Mutations in a nanobody against BEN domain-containing protein 5-like

The target is BEN domain-containing protein 5-like from the tick Dermacentor, and the binder is a nanobody; both chains are numbered sequentially.

Target sequence: MSAPLSQSSSNIATAAADFTYLDDGTFHLAKGVIVRAEAAFKIMKNIKPTLVVKDTAEAVWGKDVLSKKSVTGVVAPRKKCLGEVAKEPLTPEKVAVVTAMLKHWGAEKKISVETTLQSMGRLLSEKIQDVLKLKRRLQL

Starting nanobody: QVQLVETGGGLVQPGGSLRLSCTASGFTGPIKSYTWYRQAPGKQRELVAVILRKRRWENYTDSVRGRFTISRDNTKNMVYLQMNSLKPEDTAVYYCNVNNTSSWGQGTQVTVSS

Folding the sequences together gives this model.
């Protein structure tokens, strides 16, 4: 049942510090979540905290994955009948990583992020809808 | 303890050039990346440029792209910022960092004024 704690793909002390560019062209956000260095740079260039949330979500999941998820995972009871399938919710651990990146950005910029933190669910839902609108426009 | 020392700042006219240097010491692990930031009075600290130690990858914030060049000397654990075509908007205290450590040097003042 239980597996050993060792993992062949990682070394002891391989955890880079949070919010650090790595020498392989990636960036460690937190908790082992890795994004491309270009994405991290784009996130840190933002001057608005709401854009930090949305850009980080895109970097963490990607547009394709976001289009297949929802914040809560609840199917609307609209009776789209047999065609509507429940979507998986955003993973709480990855949502926490987006939150941590927003806090890091705020600390580096010396900007309060408290109101944005209170709106995380709404912002993530807006980002998912933005991705869905783009996907429908491109007929994919 | 990580120590970061920035040098090379000064007063220059618009259109001028400066070369900043940063030495880093006191590390207990490998250097992976170097970063330059700047902060003007009353403004937020701004990311300027990043360069990786091993891979040939660097990036710049849009306001300095084409004018500033980040480079490094891995044998001396130094990072540089060549700043050309300086504008008054570049006036700030410039800070380097290594591996995005929480330690900061005193920075070096760059003032661009006619």

Every structure and every verdict on binding below comes from computation, not from an experiment.

Trial 1. Three mutations were made in the starting nanobody, the first template: V50D, N99L and N100G. V50, in CDR2, lay against target residues Y21 and F41. In CDR3, N99 touched T20, and the side chain of N100 hydrogen-bonded to the backbone of F19. The combination is expected to hurt binding badly, so the template stayed. The mutant complex could not be placed reliably, which leaves its new contacts unknown. One plausible problem is a negative charge at 50 facing two aromatic residues, but the three changes were not separated.

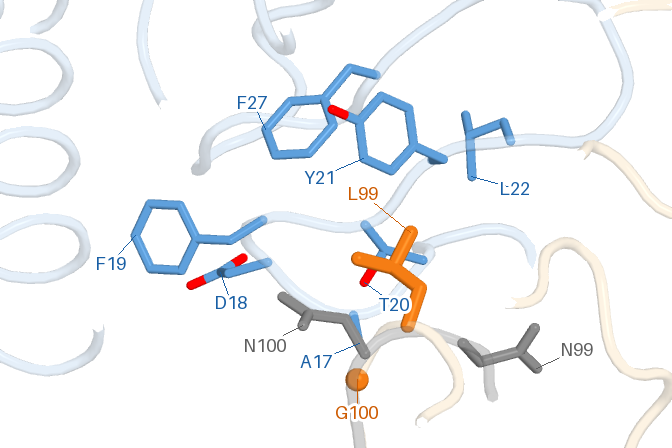
Close-up of N99L and N100G laid onto the earlier design's pose, with the old side chains gray, the new ones orange and target residues including F19, T20 and Y21 blue. In every panel, a dashed line is a polar contact in that particular model; the text follows the consensus of the predictions, so the two can differ.

Trial 2. The next pair, L52F and K54R, sat in CDR2 of the same template. Both original side chains contacted D23 of the target. The double mutant comes out far behind in the prediction and was dropped. No dependable model of its interface emerged. Since K54R preserves the positive charge near D23, loss of charge cannot be the explanation; the larger ring at 52 may fit poorly, though this pair alone does not prove it.

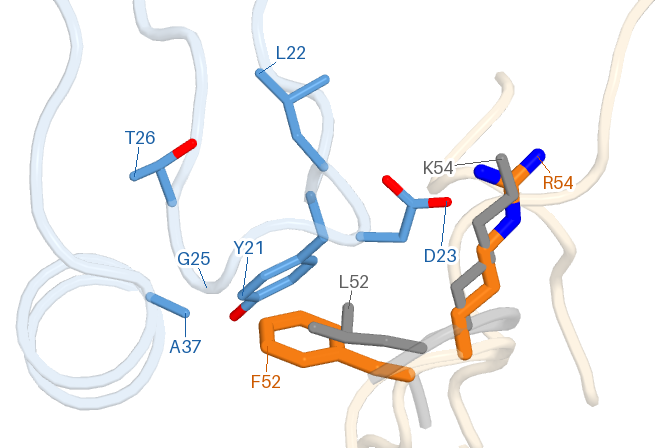
Close-up of L52F and K54R, with target residues including Y21, D23 and G25.

Trial 3. S33D, V50I and N99F were introduced together into the starting nanobody. S33, in CDR1, rested against Y21 and its side chain hydrogen-bonded to that residue's backbone; V50 met Y21 and F41, and N99 met T20. A large loss is expected, and the template was kept. The computed pose was too uncertain to read contacts from. All three replacements are larger than the originals, so crowding is a reasonable inference, with no way to tell where it begins.

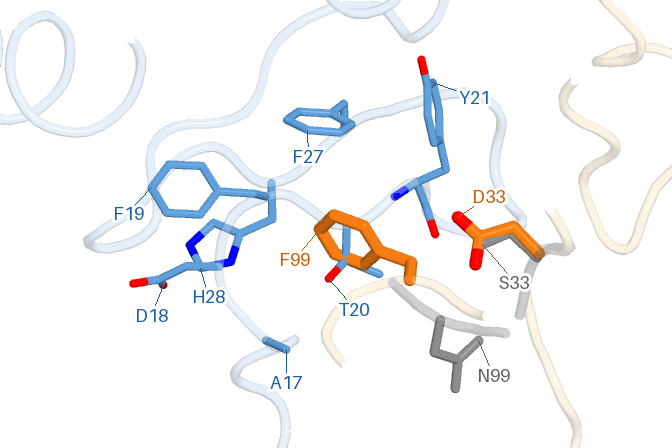
Close-up of N99F and S33D laid onto the earlier design's pose, with target residues including F19, T20 and Y21.

Trial 4. Here N59M in CDR2 was combined with N100W in CDR3, again in the starting nanobody. N59 contacted F41 of the target, while the side chain of N100 held its hydrogen bond to the backbone of F19. In the prediction the variant falls far behind, and the template did not change. Its binding mode was not resolved with any confidence. Tryptophan is much bulkier than asparagine and may not fit where N100 made its polar contact, but N59M could also have contributed.

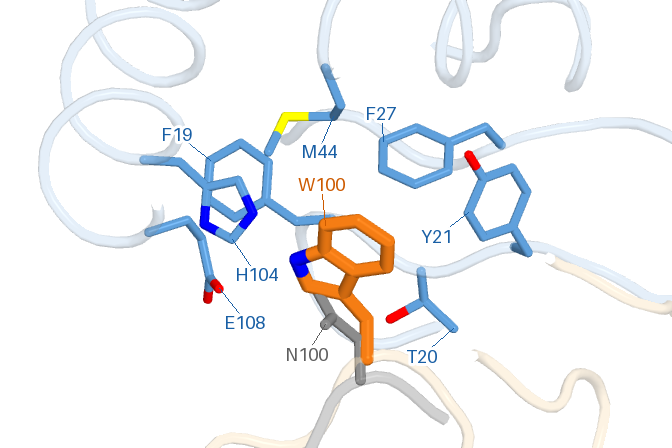
Close-up of N100W, with target residues including F19, Y21, H104 and E108.

Trial 5. The template, still the starting nanobody, received S33M and N59W. S33 contacted Y21 and hydrogen-bonded to its backbone through the side chain; N59 lay against F41. This pair, too, is expected to weaken binding greatly, and neither mutation was carried forward. Where the new side chains would go remains unclear, because the model did not settle on a trustworthy complex. Methionine lacks the hydroxyl that serine used for its hydrogen bond, which may be part of the cost.

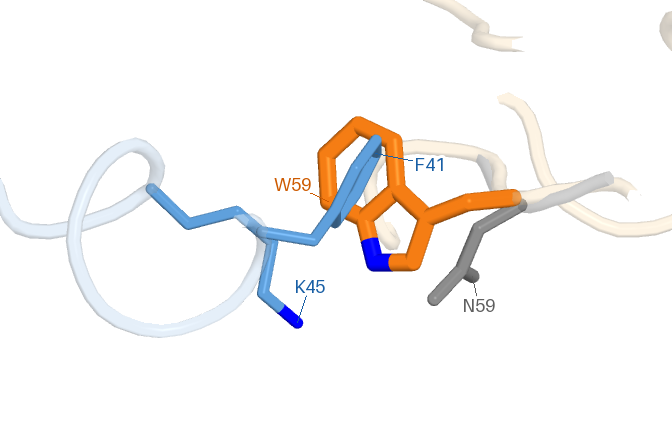
Close-up of N59W laid onto the earlier design's pose, with target residues F41 and K45.

Trial 6. Three mutations were tested on the starting nanobody: K32H in CDR1, and L52R and R55Y in CDR2. K32 had only slight contact with Y21, L22 and D23. L52 touched D23, and R55 contacted D24 while its side chain hydrogen-bonded to that residue's backbone. The triple mutant comes out far behind, so the template stood. Its contacts cannot be described, as the predicted placement was unreliable. Histidine is usually less positively charged than lysine, which may suit D23 less well, but the blame cannot be assigned.

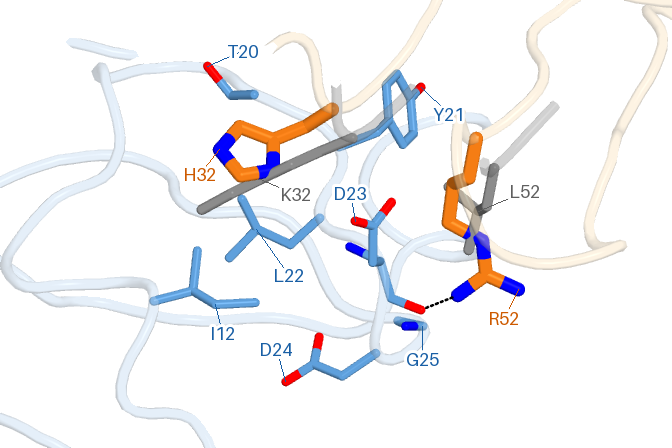
Close-up of L52R and K32H, with target residues including Y21, L22, D23 and D24.

Trial 7. G29R in CDR1 and W57F in CDR2 were put into the starting nanobody. G29 had no steady contact with the target; W57 lay against A37 and E38 and hydrogen-bonded to E38. The prediction puts this variant far ahead, and it became the template. R29 only grazed A17, and F57 kept A37 and E38 but lost the hydrogen bond. Elsewhere, K32 gained a salt bridge with D23, and L47 reached M44 and K45. Those added contacts may account for the gain, though how the two mutations produced them is not evident.

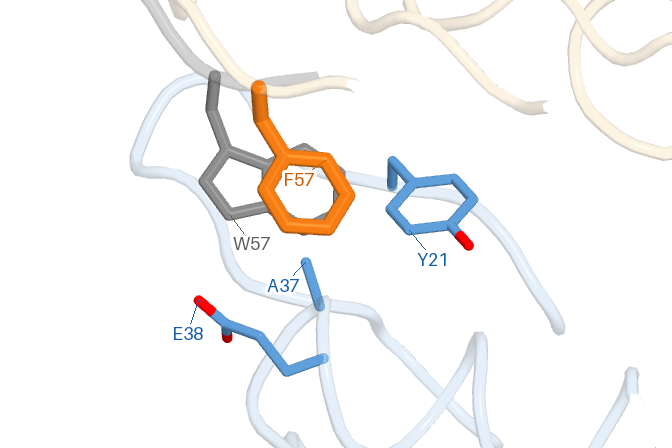
Close-up of W57F, with target residues Y21, A37 and E38.

Trial 8. Working from the new template, this trial combined R29Y, S33E and N97L. R29 grazed A17, S33 sat against Y21, and N97 in CDR3 had a slight contact with E108. The result is expected to be much poorer binding, and the trial 7 design remained the template. The model offered no firm picture of the altered interface. Leucine has nothing polar to offer the acidic E108, a possible weakness, but the other two changes cloud the reading.

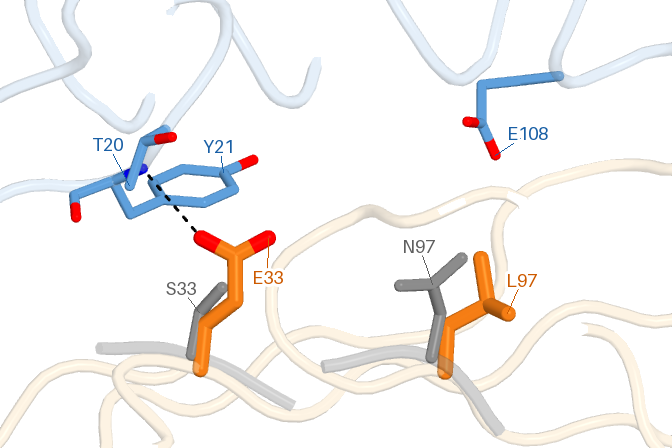
Close-up of S33E and N97L, with target residues T20, Y21 and E108.

Trial 9. K32R and N99D were made in the trial 7 design. K32 touched T20 and formed a salt bridge with D23, while N99 lightly met F19 and T20. The prediction sees essentially no difference, and the template was retained. R32 kept the salt bridge but not the T20 contact; D99 kept its light touch on F19 and T20, and L52 gained G25. Arginine carries the same positive charge as lysine, which probably explains why D23 was still satisfied.

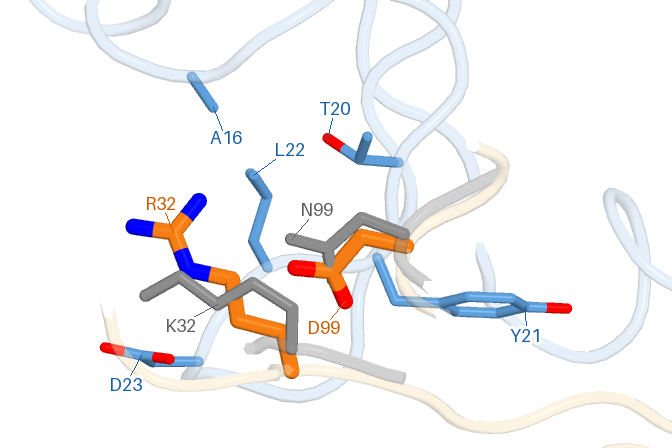
Close-up of K32R and N99D, with target residues including T20, L22 and D23.

Trial 10. The same template took R29K, S33A and F57Y. R29 grazed A17, S33 lay against Y21, and F57 covered A37 and E38. Predicted binding was about level, so these mutations were not adopted. K29 lost its steady contact, A33 stayed on Y21, and Y57 kept A37 while hydrogen-bonding to E38. The backbone of R45 gained a hydrogen bond to K109 and L52 reached G25, but R55 lost G25; R65 was also no longer close to the like-charged K45. Alanine is as small as serine and tyrosine keeps an aromatic ring, which may be why little changed.

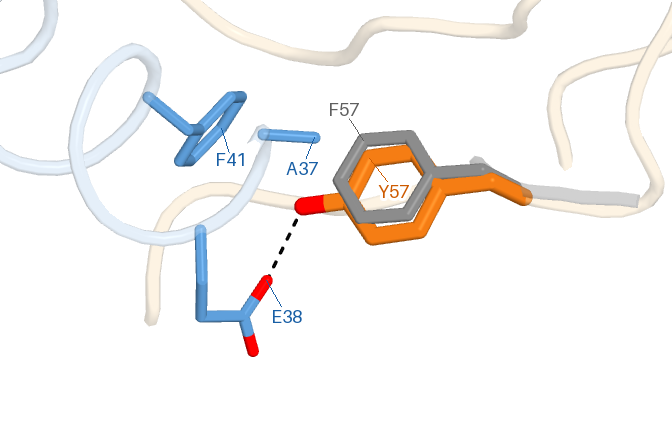
Close-up of F57Y, with target residues A37, E38 and F41.

Trial 11. K32R, V50Y and T101S were tried together on the trial 7 design. K32 contacted T20 and paired with D23, V50 lay against Y21 and F41, and T101 in CDR3 only brushed E108. A severe loss is expected, and the template was unchanged. The mutant's pose was too doubtful to show what replaced those contacts. Tyrosine is much larger than valine, so poor fit at 50 is a fair suspicion, although the trial does not isolate it.

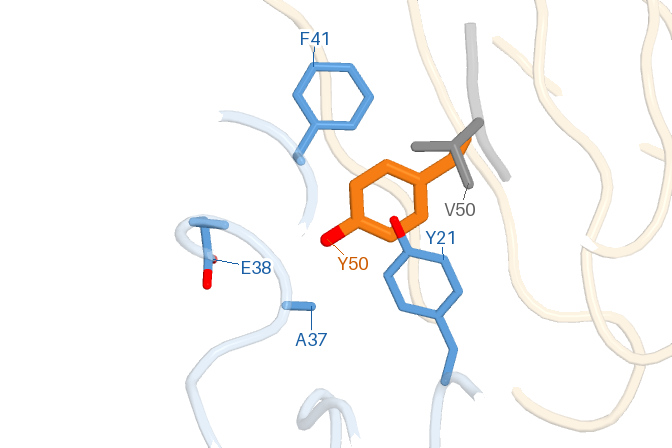
Close-up of V50Y, with target residues Y21, A37, E38 and F41.

Trial 12. R29K, K54L and N100A were added to the trial 7 design. R29 grazed A17, K54 formed a salt bridge with D23, and the N100 side chain hydrogen-bonded to the backbone of F19. This variant comes out behind, by a plain margin rather than a drastic one, and was set aside. K29 still grazed A17, L54 retained only a faint contact with D23, and A100 lightly met F19, H104 and E108. Leucine and alanine side chains cannot replace the lost salt bridge and hydrogen bond, a likely reason for the deficit.

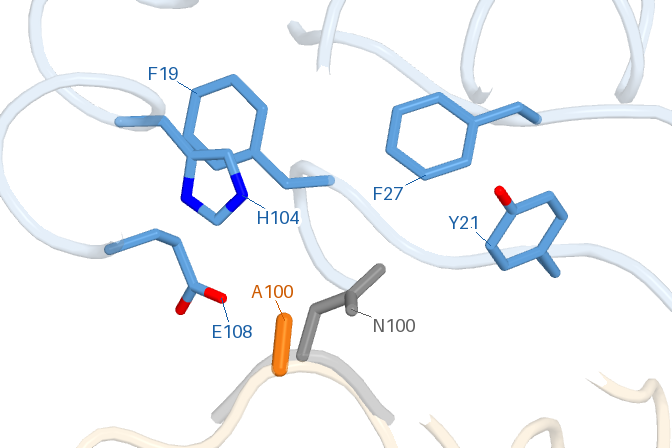
Close-up of N100A, with target residues including F19, H104 and E108.

Trial 13. R29Y and F57I were introduced into the trial 7 design. R29 made its light contact with A17, and F57 lay across A37 and E38. Together they are expected to hurt binding severely, leaving the template in place. No reliable arrangement of the new complex was obtained. Isoleucine removes the aromatic ring at 57, which may matter, but R29Y was present as well.

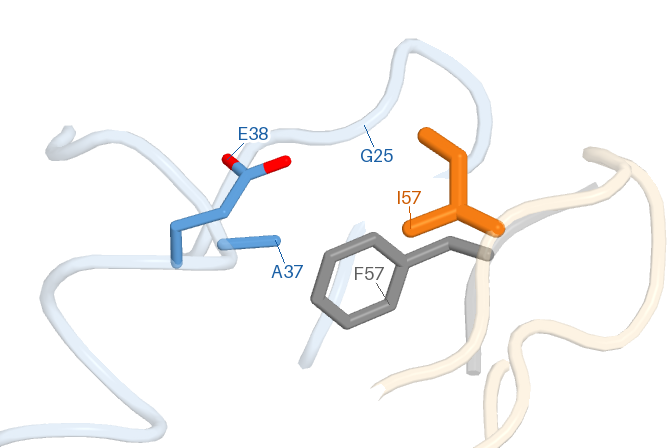
Close-up of F57I, with target residues G25, A37 and E38.

Trial 14. This trial applied R55Y, F57W and N97H to the trial 7 design. R55 touched D24 and G25, with a side-chain hydrogen bond to the D24 backbone; F57 lay on A37 and E38; N97 slightly touched E108. The combination comes out ahead by a clear margin and became the template. Y55 kept D24 and G25 without the hydrogen bond. W57 spanned Y21, A37, E38 and F41 and hydrogen-bonded to E38, while H97 hydrogen-bonded to E108. Y37 also reached K109, and the N100 side chain switched its hydrogen bond from the backbone of F19 to that of D18. Tryptophan's larger aromatic surface plausibly helped, but the three effects are not separable.

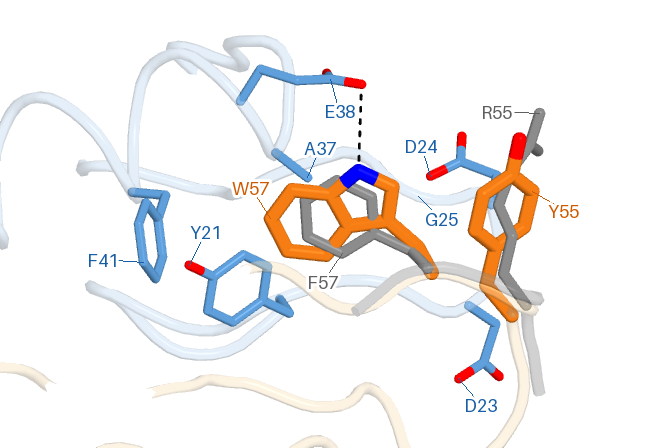
Close-up of F57W and R55Y, with target residues including Y21, D24, A37, E38 and F41.

Trial 15. K32R, L52G and N100Q were placed in the trial 14 design. K32 contacted T20 and formed a salt bridge with D23, L52 now lay against Y21, and the side chain of N100 hydrogen-bonded to the backbone of D18. The prediction drops sharply, and the template held. R32 preserved both of its contacts, and binder residue R53 gained a salt bridge with D23, but G52 and Q100 had no steady contact with the target. Glycine has no side chain to cover Y21, so lost contact at 52, along with that at 100, is the likely cost.

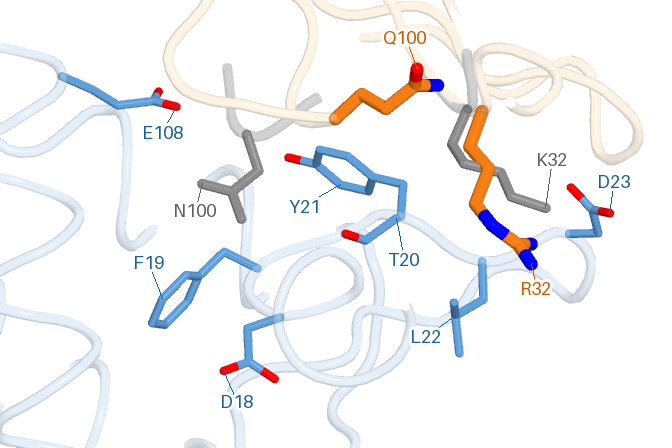
Close-up of K32R and N100Q, with target residues including D18, T20, D23 and E108.

Trial 16. S33L and L52Q were tested in the trial 14 design, where S33 and L52 both lay against Y21. The pair is expected to be far worse than the template, and neither mutation was kept. The complex was not modelled confidently enough to list new contacts. Glutamine puts a polar group where leucine met an aromatic residue, one possible reason, while the larger side chain at 33 may also have interfered.

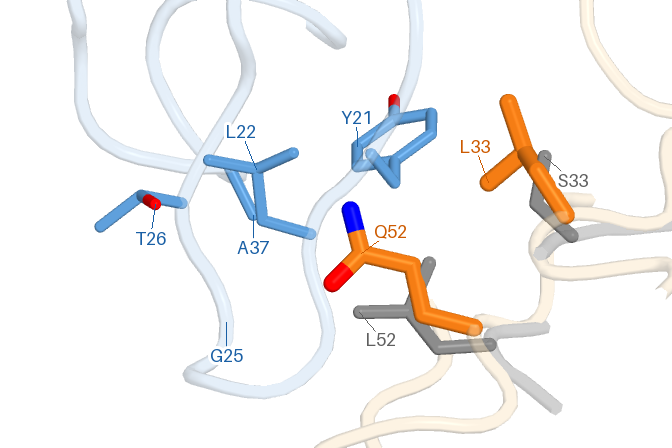
Close-up of L52Q and S33L laid onto the earlier design's pose, with target residues including Y21, L22 and G25.

The best design overall was the one from trial 14, predicted to be far ahead of the starting nanobody. It differs from the start by G29R, R55Y and N97H; position 57 returned to its original tryptophan.

Final nanobody: QVQLVETGGGLVQPGGSLRLSCTASGFTRPIKSYTWYRQAPGKQRELVAVILRKYRWENYTDSVRGRFTISRDNTKNMVYLQMNSLKPEDTAVYYCHVNNTSSWGQGTQVTVSS

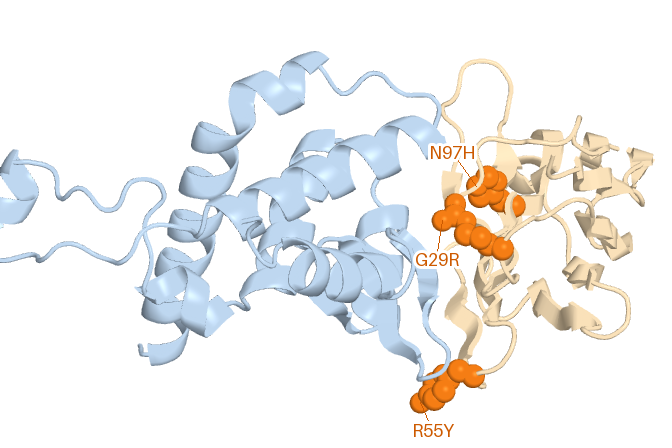
The whole final complex, with the target pale blue, the binder pale orange and the side chains that differ from the start shown as orange spheres.

The predictions favor a binder that covers Y21 and F41 with well-fitted side chains while answering the charged residues around them. V50 and L52 supply nonpolar contact in the middle of CDR2. Every replacement tried at either position accompanied a large loss, so both are best left alone, although none was tested singly. Position 33, facing Y21, seems to want a small side chain: alanine was tolerated, whereas aspartate, glutamate, methionine and leucine all appeared in failed combinations. N59, against F41, also looks worth keeping, on thinner evidence.

At 57, an aromatic residue is favored. Phenylalanine, tyrosine and tryptophan all appeared in designs that held level or improved, and tryptophan gave the broadest contact in the final complex, including a hydrogen bond to E38. Isoleucine came with a severe loss.

Near D23, a positive charge at 32 is a sensible choice, and lysine or arginine can provide it. Lysine at 54 may help too. N100 should probably stay, because its side chain reaches the target backbone and glycine, alanine, glutamine and tryptophan all coincided with losses. Histidine at 97 can hydrogen-bond to E108, but its share of the gain is unproven. The same doubt applies to tyrosine at 55, which appeared in both a failed and a successful combination, and to arginine at 29, which barely meets the target.

In the framework, L47 adds nonpolar contact with F41 and M44, and D62 pairs with K45; neither was varied. The main things to avoid are bulk at 33, polar or charged groups at 50 and 52, and loss of the aromatic ring at 57.